Biochemist: The target is glutaredoxin, with this sequence: MGIELYALDSCPYCEKVHDALSEAGVDYETQWVDALHSERNEVKRVSGQRGVPVLVDDDRGVTMSESENILRYVDQTLA

The starting antibody Fv, numbered sequentially along each chain, is: VH: QVQLVQSGAEVKKPGSSVKVSCKASGGNSKLPWAHWVRQAPGQGLEYLGYIGTERQTTNYNEKFKGRVTITADKSTSTAYMELSSLRSEDTAVYYCARPGDYDRPTDIAYWGQGTMVTVSS VL: DVVMTQSPLSLPVTLGQPASISCRSSQSLLDDDGITYLYWFQQRPGQSPRRLIYKASNRDSGVPDRFSGSGSGTDFTLKISRVEAEDVGVYYCMQSLHLPVTFGQGTKLEIK

Computed backbone of the complex, before any changes:
């Protein structure tokens, strides 16, 4: 298992997280979400809400939303 | 302030095609998602479909499937709508629009000025 | 498709008086997160639509506070507390919970 990032294309907040993960050399998989917010059932299941970005660190048992929270996590834990 | 600027009015014959452009300009001139909606003279609004410009993800209203093609050029922040096999009932103002929130692409907020397409013999 | 039904279709109002526009959807517009995908647009004569209200009750930036939206489920209302001359135009409700996106027929507001 590893790091998964739930993201929507053309979303600036998601782009910041992609950049941070790439700069830190973190291997991760992108899970692209539906354009229709109400259809984002998987991100709802893992995070309790349908907004993106959401990072799942399966190895550490961490799930978090909000790009600023995720950026701090990447910097402090994954980098 | 994002502005959506559309191409000029067109007069077309039945059976031909039209391609309307929509360019984001001003402010942060991004067009992450584009929607197309039309309005026949004196009538209401009718949805055609959308495109996500990064991955070219499209969705078309089934009513127009087979006749409408929506494309985008991310590098120029421009979306296009092409309607083929034109007939007189396709006479309308064609609008592009974009969402207000990047997280909710279908939450339409900002509209272009509209492009009048007239189909007559 | 979700059918959006507006009433009235024509709304003559005396300047300074309140106005109320109803919109009903053929299906609920409430998702299981409690978000309602109902929007109101104003189209002034000769102009493109302008969003007034998003998610049933939230005013967009720059929209006067005399505009308010309410309702849930399938029944929604746009209210103008005191109609001004600049409010003349056609008002549309829109839903975006179900594809395709659909609009009400429009309500033409006029000053009598």
């Amino acid at each position: 298992m590893g790091i998964e990032l739930y993201a929507l294309d053309s979303c600036p907040y998601c782009e910041k997280v992609h950049d941070a993960l790439s700069e830190a050399g973190v291997d991760y998989e992108t899970q692209w979400v539906d354009a229709l917010h109400s259809e984002r059932n998987e991100v709802k299941r893992v995070s309790g809400q349908r907004g993106v970005p959401v990072l799942v660190d399966d190895d550490r048992g961490v799930t978090m939303s909000e790009s600023e929270n995720i950026l701090r996590y990447v910097d402090q834990t994954l980098a | 302030q994002v502005q959506l600027v559309q191409s000029g009015a067109e007069v077309k014959k039945p059976g031909s095609s039209v391609k309307v452009s929509c360019k984001a300009s001003g402010g942060n001139s991004k067009l992450p998602w584009a929607h197309w909606v039309r309005q026949a003279p004196g009538q209401g609004l009718e949805y055609l479909g959308y495109i996500g410009t990064e991955r070219q993800t499209t969705n078309y209203n089934e009513k127009f499937k087979g006749r409408v093609t929506i494309t985008a050029d991310k590098s120029t922040s421009t979306a296009y709508m092409e309607l083929s096999s034109l007939r007189s009932e396709d006479t309308a103002v064609y609008y592009c629009a974009r969402p207000g929130d990047y997280d909710r692409p279908t939450d339409i907020a900002y509209w272009g000025q509209g492009t009048m397409v007239t189909v007559s013999s | 498709d979700v059918v959006m039904t507006q009433s009235p279709l024509s709304l003559p109002v005396t300047l300074g008086q309140p106005a109320s526009i109803s919109c009903r959807s053929s299906q609920s517009l409430l998702d299981d997160d409690g978000i309602t995908y109902l929007y109101w647009f104003q189209q002034r004569p000769g102009q493109s639509p302008r969003r007034l209200i998003y998610k049933a009750s939230n005013r967009d930036s720059g929209v006067p506070d005399r505009f308010s939206g309410s309702g849930s489920g399938t029944d929604f209302t746009l209210k103008i507390s005191r109609v001004e001359a600049e409010d003349v135009g056609v008002y549309y409700c829109m839903q975006s919970l179900h594809l395709p996106v659909t609009f009400g027929q429009g309500t033409k507001l006029e000053i009598k």

Structural biologist: All the structures and binding outcomes here are computational estimates, and none has been measured.

Biochemist: The first round is light His98→Glu. Should I worry that it wrecks binding?

Structural biologist: No, it is predicted to enhance binding, and it enters the working design. In CDR-L3, histidine has no steady partner, and glutamate only grazes target Leu36. The benefit may be indirect: heavy Trp33 gains a hydrogen bond to the target's Asp9 backbone, and light Asp31 a salt bridge with target Arg50.

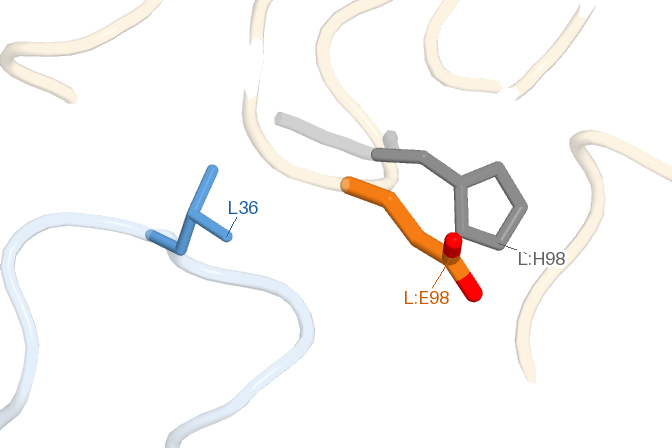
Light His98→Glu near target Leu36, with the old side chain gray, the new one orange and the target blue. These views use one predicted model apiece and draw its polar contacts as dashes; the text counts only contacts that most of the models share.

Biochemist: Would heavy Thr106→Asp make it hold on more firmly?

Structural biologist: No, less firmly by prediction, so threonine stays. Both CDR-H3 residues rest against target Leu36, and a charge probably suits that greasy neighbor poorly. Polar contacts also shift elsewhere, and heavy Trp33 loses its new hydrogen bond.

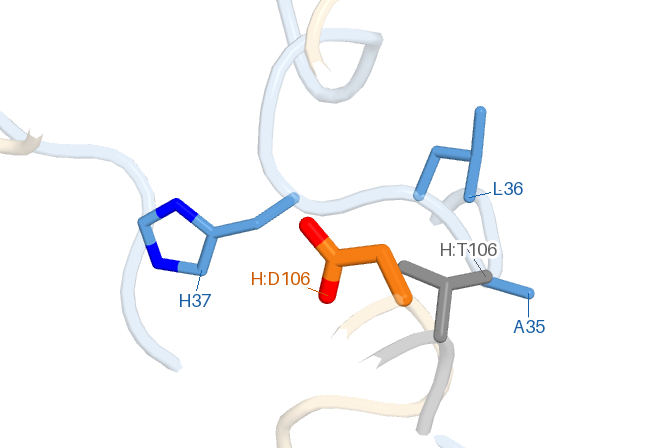
Heavy Thr106→Asp with target Ala35, Leu36 and His37.

Biochemist: Give me a call on heavy Pro32→Arg: keep, cut or indifferent?

Structural biologist: Keep; predicted binding improves greatly. The CDR-H1 proline simply lies against target Ser10. Arginine adds two hydrogen bonds with that serine, touches target Pro12 and forms a salt bridge with the target's helical Glu15. Its reach and charge likely help, as may the backbone NH that proline lacks. The gain comes despite two salt bridges lost elsewhere.

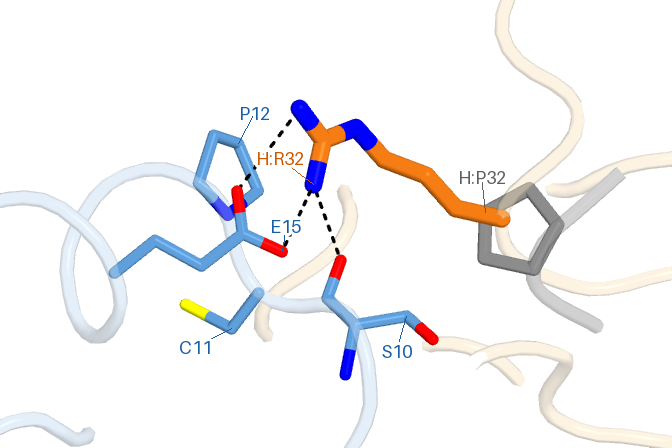
Heavy Pro32→Arg with target Ser10, Cys11, Pro12 and Glu15.

Biochemist: I'm worried light Ser96→Asp might hurt. Should I be?

Structural biologist: No, it seems to leave predicted binding alone. Either CDR-L3 residue only brushes target Leu36, so the added charge finds no partner. Serine stays.

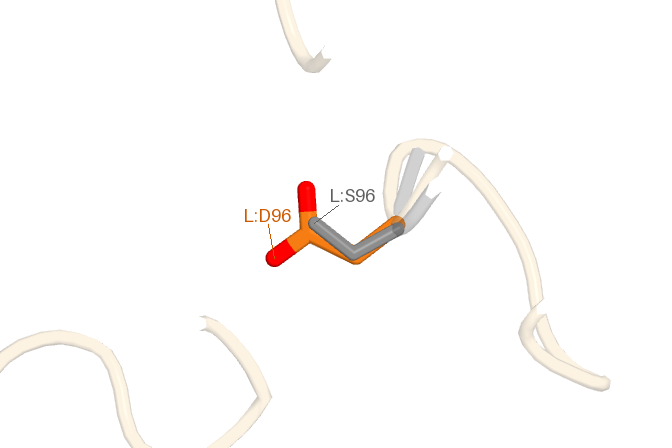
Light Ser96→Asp, with no target residue near enough to draw.

Biochemist: With light Tyr37→Trp, would the grip be firmer?

Structural biologist: No, the modelled grip is about the same. This CDR-L1 tyrosine hydrogen-bonds to the target's His37 and Ser38 backbone. Tryptophan trades those bonds for packing against His37, which perhaps compensates. The working design retains tyrosine.

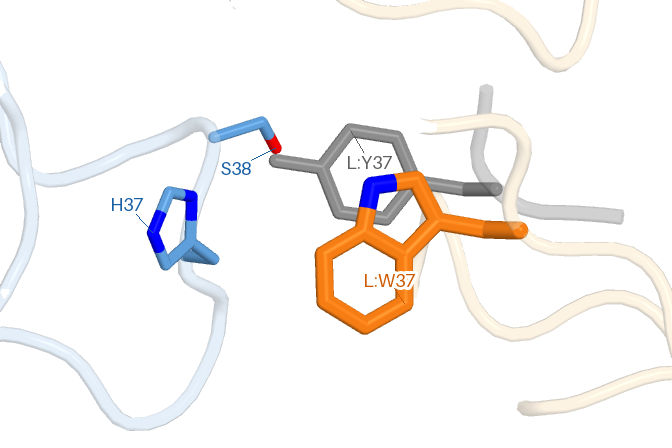
Light Tyr37→Trp beside target His37 and Ser38.

Biochemist: Keep, cut or indifferent on light Leu97→Ile?

Structural biologist: Indifferent; computed binding is flat, and leucine remains. This CDR-L3 position hydrogen-bonds to target Ser38 through its own backbone, which isoleucine does too.

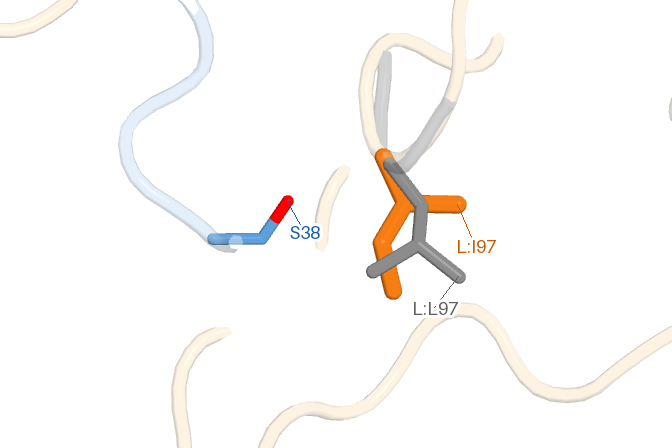
Light Leu97→Ile next to target Ser38.

Biochemist: Should heavy Thr57→Asn worry me?

Structural biologist: Yes, binding is predicted to worsen sharply, so it is dropped. Threonine in CDR-H2 hydrogen-bonds to target Asp9, which asparagine hardly touches. The backbones of heavy Arg32 and Thr53 also lose bonds to target Ser10. Both side chains are polar, so the precise geometry seems to matter.

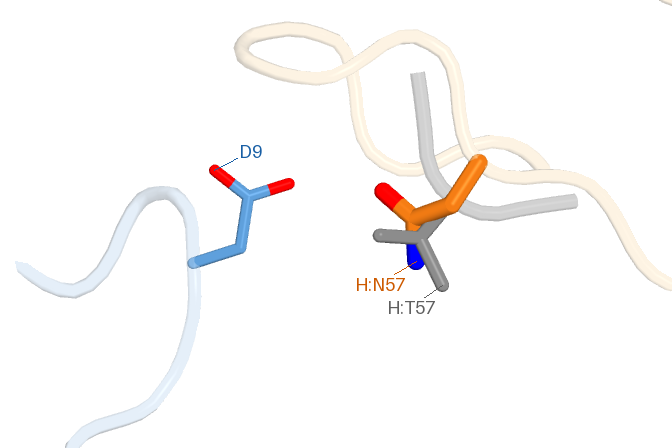
Heavy Thr57→Asn beside target Asp9.

Biochemist: Would the antibody hold tighter with heavy Pro105→Leu?

Structural biologist: No, the predicted hold is far weaker, and proline stays. Both residues sit against target Leu8 and Ala35, so the local contacts don't explain it. Proline's rigid ring may shape CDR-H3 and its surroundings. With leucine, heavy Trp33 loses its bond to the target's Asp9 backbone, and light Tyr37 its packing against target Ser38.

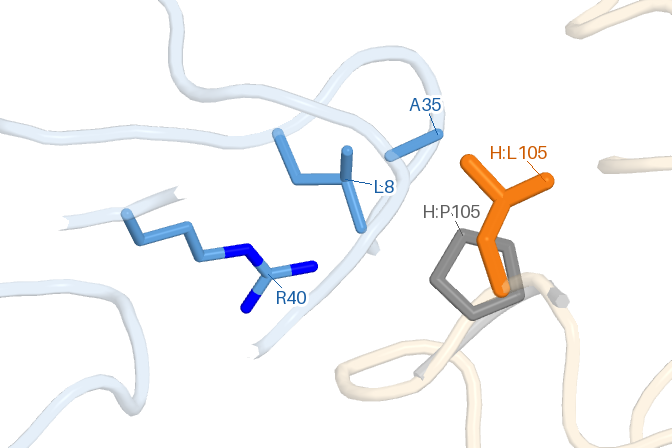
Heavy Pro105→Leu with target Leu8, Ala35 and Arg40.

Biochemist: What's your call on heavy Asp103→Trp?

Structural biologist: Cut; predicted binding worsens. This CDR-H3 aspartate makes a salt bridge and a backbone hydrogen bond with target Arg40, lies against target Gly51 and bonds to the target's Val52 backbone. Tryptophan gives all that up and merely skims target Leu8 and Tyr13. The site appears to prefer a small acid to a bulky ring.

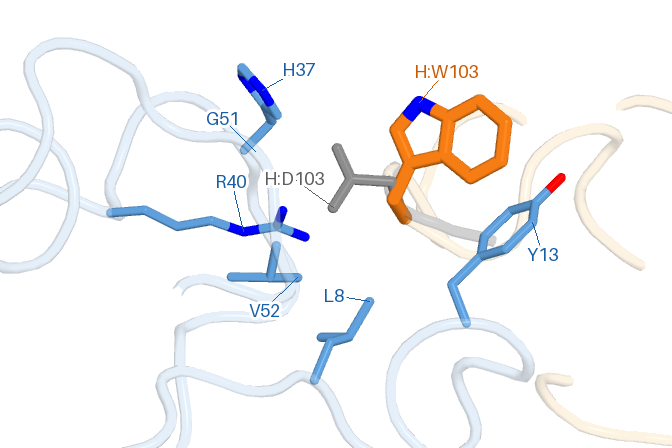
Heavy Asp103→Trp among target Leu8, Tyr13, Arg40, Gly51 and Val52.

Biochemist: Is heavy Glu54→Gln a threat to binding?

Structural biologist: No, expected binding hardly moves. Both CDR-H2 residues use their backbone to bond to target Asp9 and Ser10. Glutamine removes a negative charge near target Glu15, but that repulsion apparently costs little. Glutamate stays.

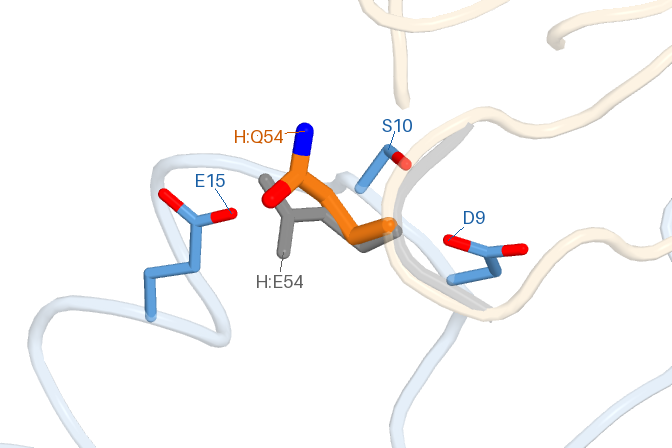
Heavy Glu54→Gln with target Asp9, Ser10 and Glu15.

Biochemist: Would heavy Arg32→Lys give a firmer hold?

Structural biologist: No, a much weaker one is predicted, so arginine remains. Lysine preserves the salt bridge with target Glu15 but loses both hydrogen bonds to target Ser10 and the contact with target Pro12. Heavy Thr53 and Glu54 each lose a backbone bond to the target as well. Charge alone seems insufficient; arginine's broad guanidinium group may help organize this network.

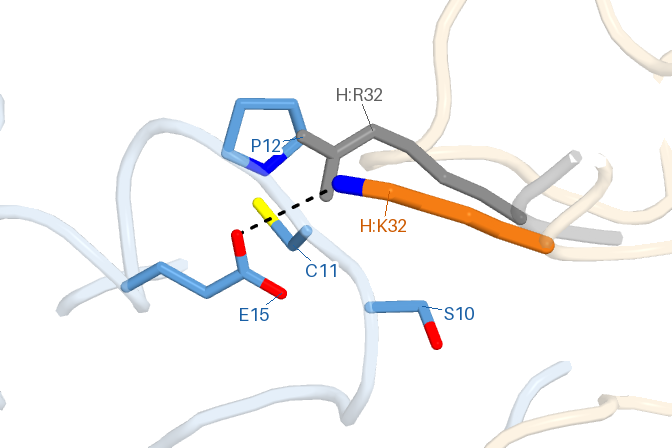
Heavy Arg32→Lys with target Ser10, Cys11, Pro12 and Glu15.

Biochemist: And heavy Tyr50→Arg: keep, cut or indifferent?

Structural biologist: Cut; modelled binding falls. The CDR-H2 tyrosine leans on target Ala35, whereas arginine scarcely meets it or target Leu36. Heavy Arg32 also loses contacts with target Ser10, and heavy Tyr102 with target Pro12. A charge beside this nonpolar patch may unsettle the wider interface.

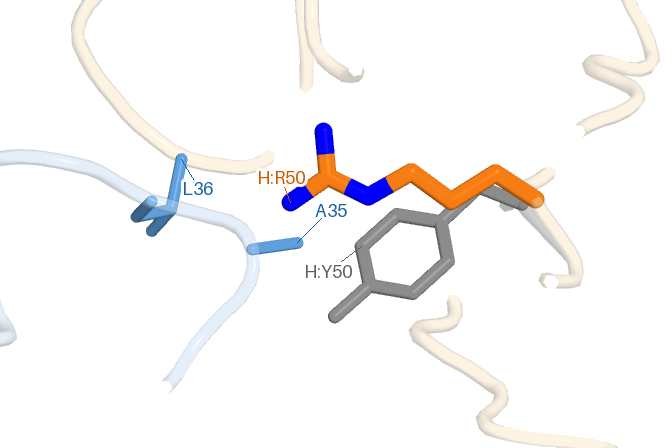
Heavy Tyr50→Arg near target Ala35 and Leu36.

Biochemist: Should I be nervous about heavy Lys30→Arg?

Structural biologist: No, binding is predicted to stay about level. Either CDR-H1 side chain forms a salt bridge with target Glu15, so the two look interchangeable here. The working design keeps lysine.

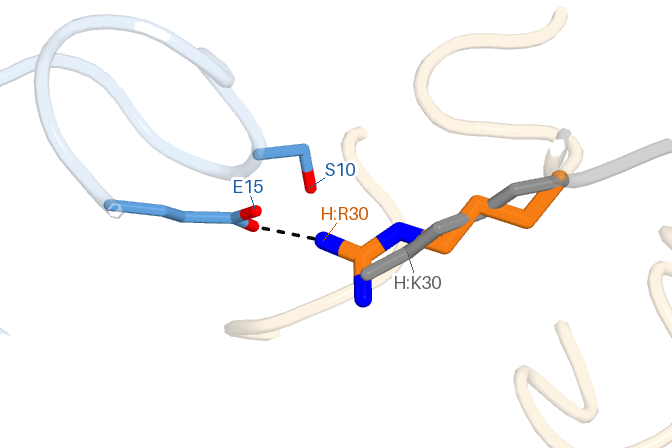
Heavy Lys30→Arg with target Ser10 and Glu15.

Biochemist: Would light Asp31→Leu hold the target more firmly?

Structural biologist: Yes, more firmly by prediction, and this substitution is carried forward. The CDR-L1 aspartate has only glancing contact with target Ser38 and Arg50, while leucine nestles against both and against target His37. That histidine also gains hydrogen bonds with heavy Asp103 and light Asp33. The closer fit seems to outweigh the lost salt bridge between light Asp33 and target Lys44.

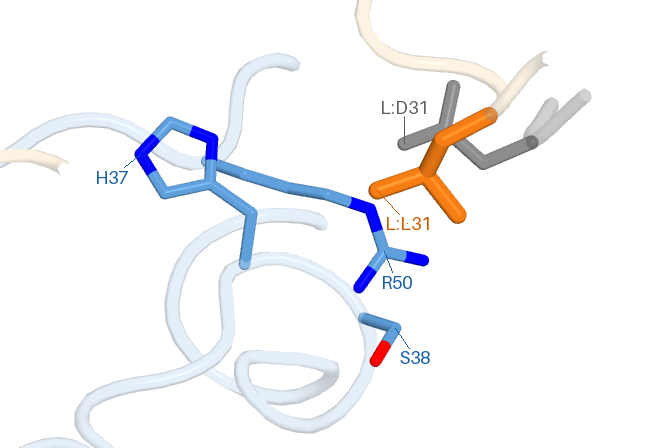
Light Asp31→Leu with target His37, Ser38 and Arg50.

Biochemist: Give me a call on heavy Tyr50→Leu.

Structural biologist: Indifferent; predicted binding is flat, so tyrosine stays. Leucine makes no lasting target contact, though heavy Thr106 picks up packing against target Ala35. The ring therefore looks dispensable, which suggests the earlier setback here comes from arginine's charge or length.

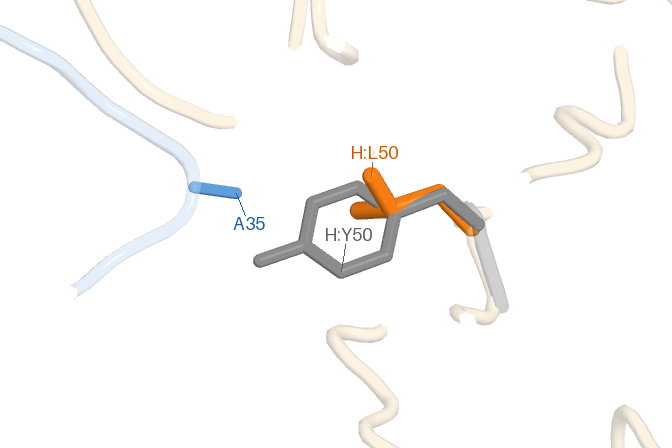
Heavy Tyr50→Leu near target Ala35.

Biochemist: Might heavy Lys30→Leu wreck binding?

Structural biologist: No, computed binding is about unchanged, and lysine remains. In the current working design it only grazes target Glu15, so there is probably little to lose when leucine makes no steady contact.

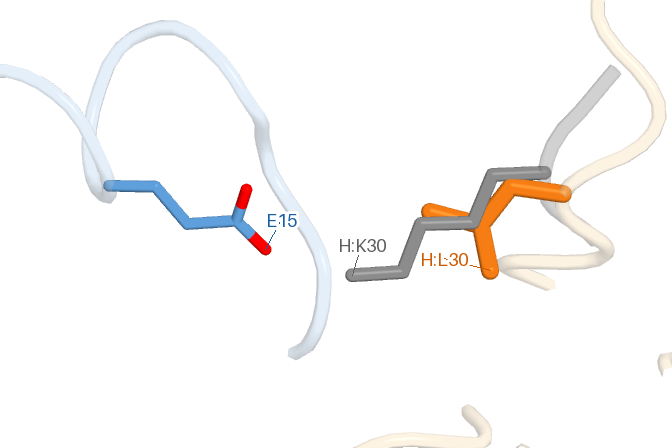
Heavy Lys30→Leu near target Glu15.

Biochemist: Which design comes out best overall?

Structural biologist: The one combining light His98→Glu, heavy Pro32→Arg and light Asp31→Leu. It is predicted to bind far better than the start, with a confidently modelled interface. Its sequence is: VH: QVQLVQSGAEVKKPGSSVKVSCKASGGNSKLRWAHWVRQAPGQGLEYLGYIGTERQTTNYNEKFKGRVTITADKSTSTAYMELSSLRSEDTAVYYCARPGDYDRPTDIAYWGQGTMVTVSS VL: DVVMTQSPLSLPVTLGQPASISCRSSQSLLLDDGITYLYWFQQRPGQSPRRLIYKASNRDSGVPDRFSGSGSGTDFTLKISRVEAEDVGVYYCMQSLELPVTFGQGTKLEIK

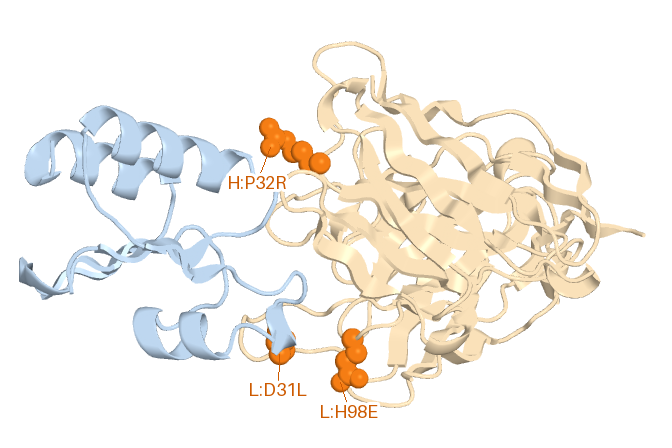
The whole final complex, with the target pale blue, the antibody pale orange and the substituted side chains as orange spheres.

Biochemist: So what does this target want from a binder?

Structural biologist: The predictions favor a precise hydrogen-bond network around the target's Asp9 and Ser10 loop. That means arginine at heavy 32, which also reaches target Pro12 and Glu15, and threonine at heavy 57, supported by heavy Trp33 and the CDR-H2 backbone. They also favor a small acid at heavy 103 facing target Arg40, proline at heavy 105 against target Leu8 and Ala35, and a nonpolar leucine at light 31 against target His37, Ser38 and Arg50. Glutamate is preferred to histidine at light 98, perhaps for indirect reasons.

They disfavor charges beside target Ala35 and Leu36, whether aspartate at heavy 106 or arginine at heavy 50, and a bulky ring at heavy 103. Leucine at heavy 105 is very costly, as are the mild-looking lysine at heavy 32 and asparagine at heavy 57. Heavy 30 and 54 and light 37, 96 and 97 tolerate the substitutions tried, without a predicted gain.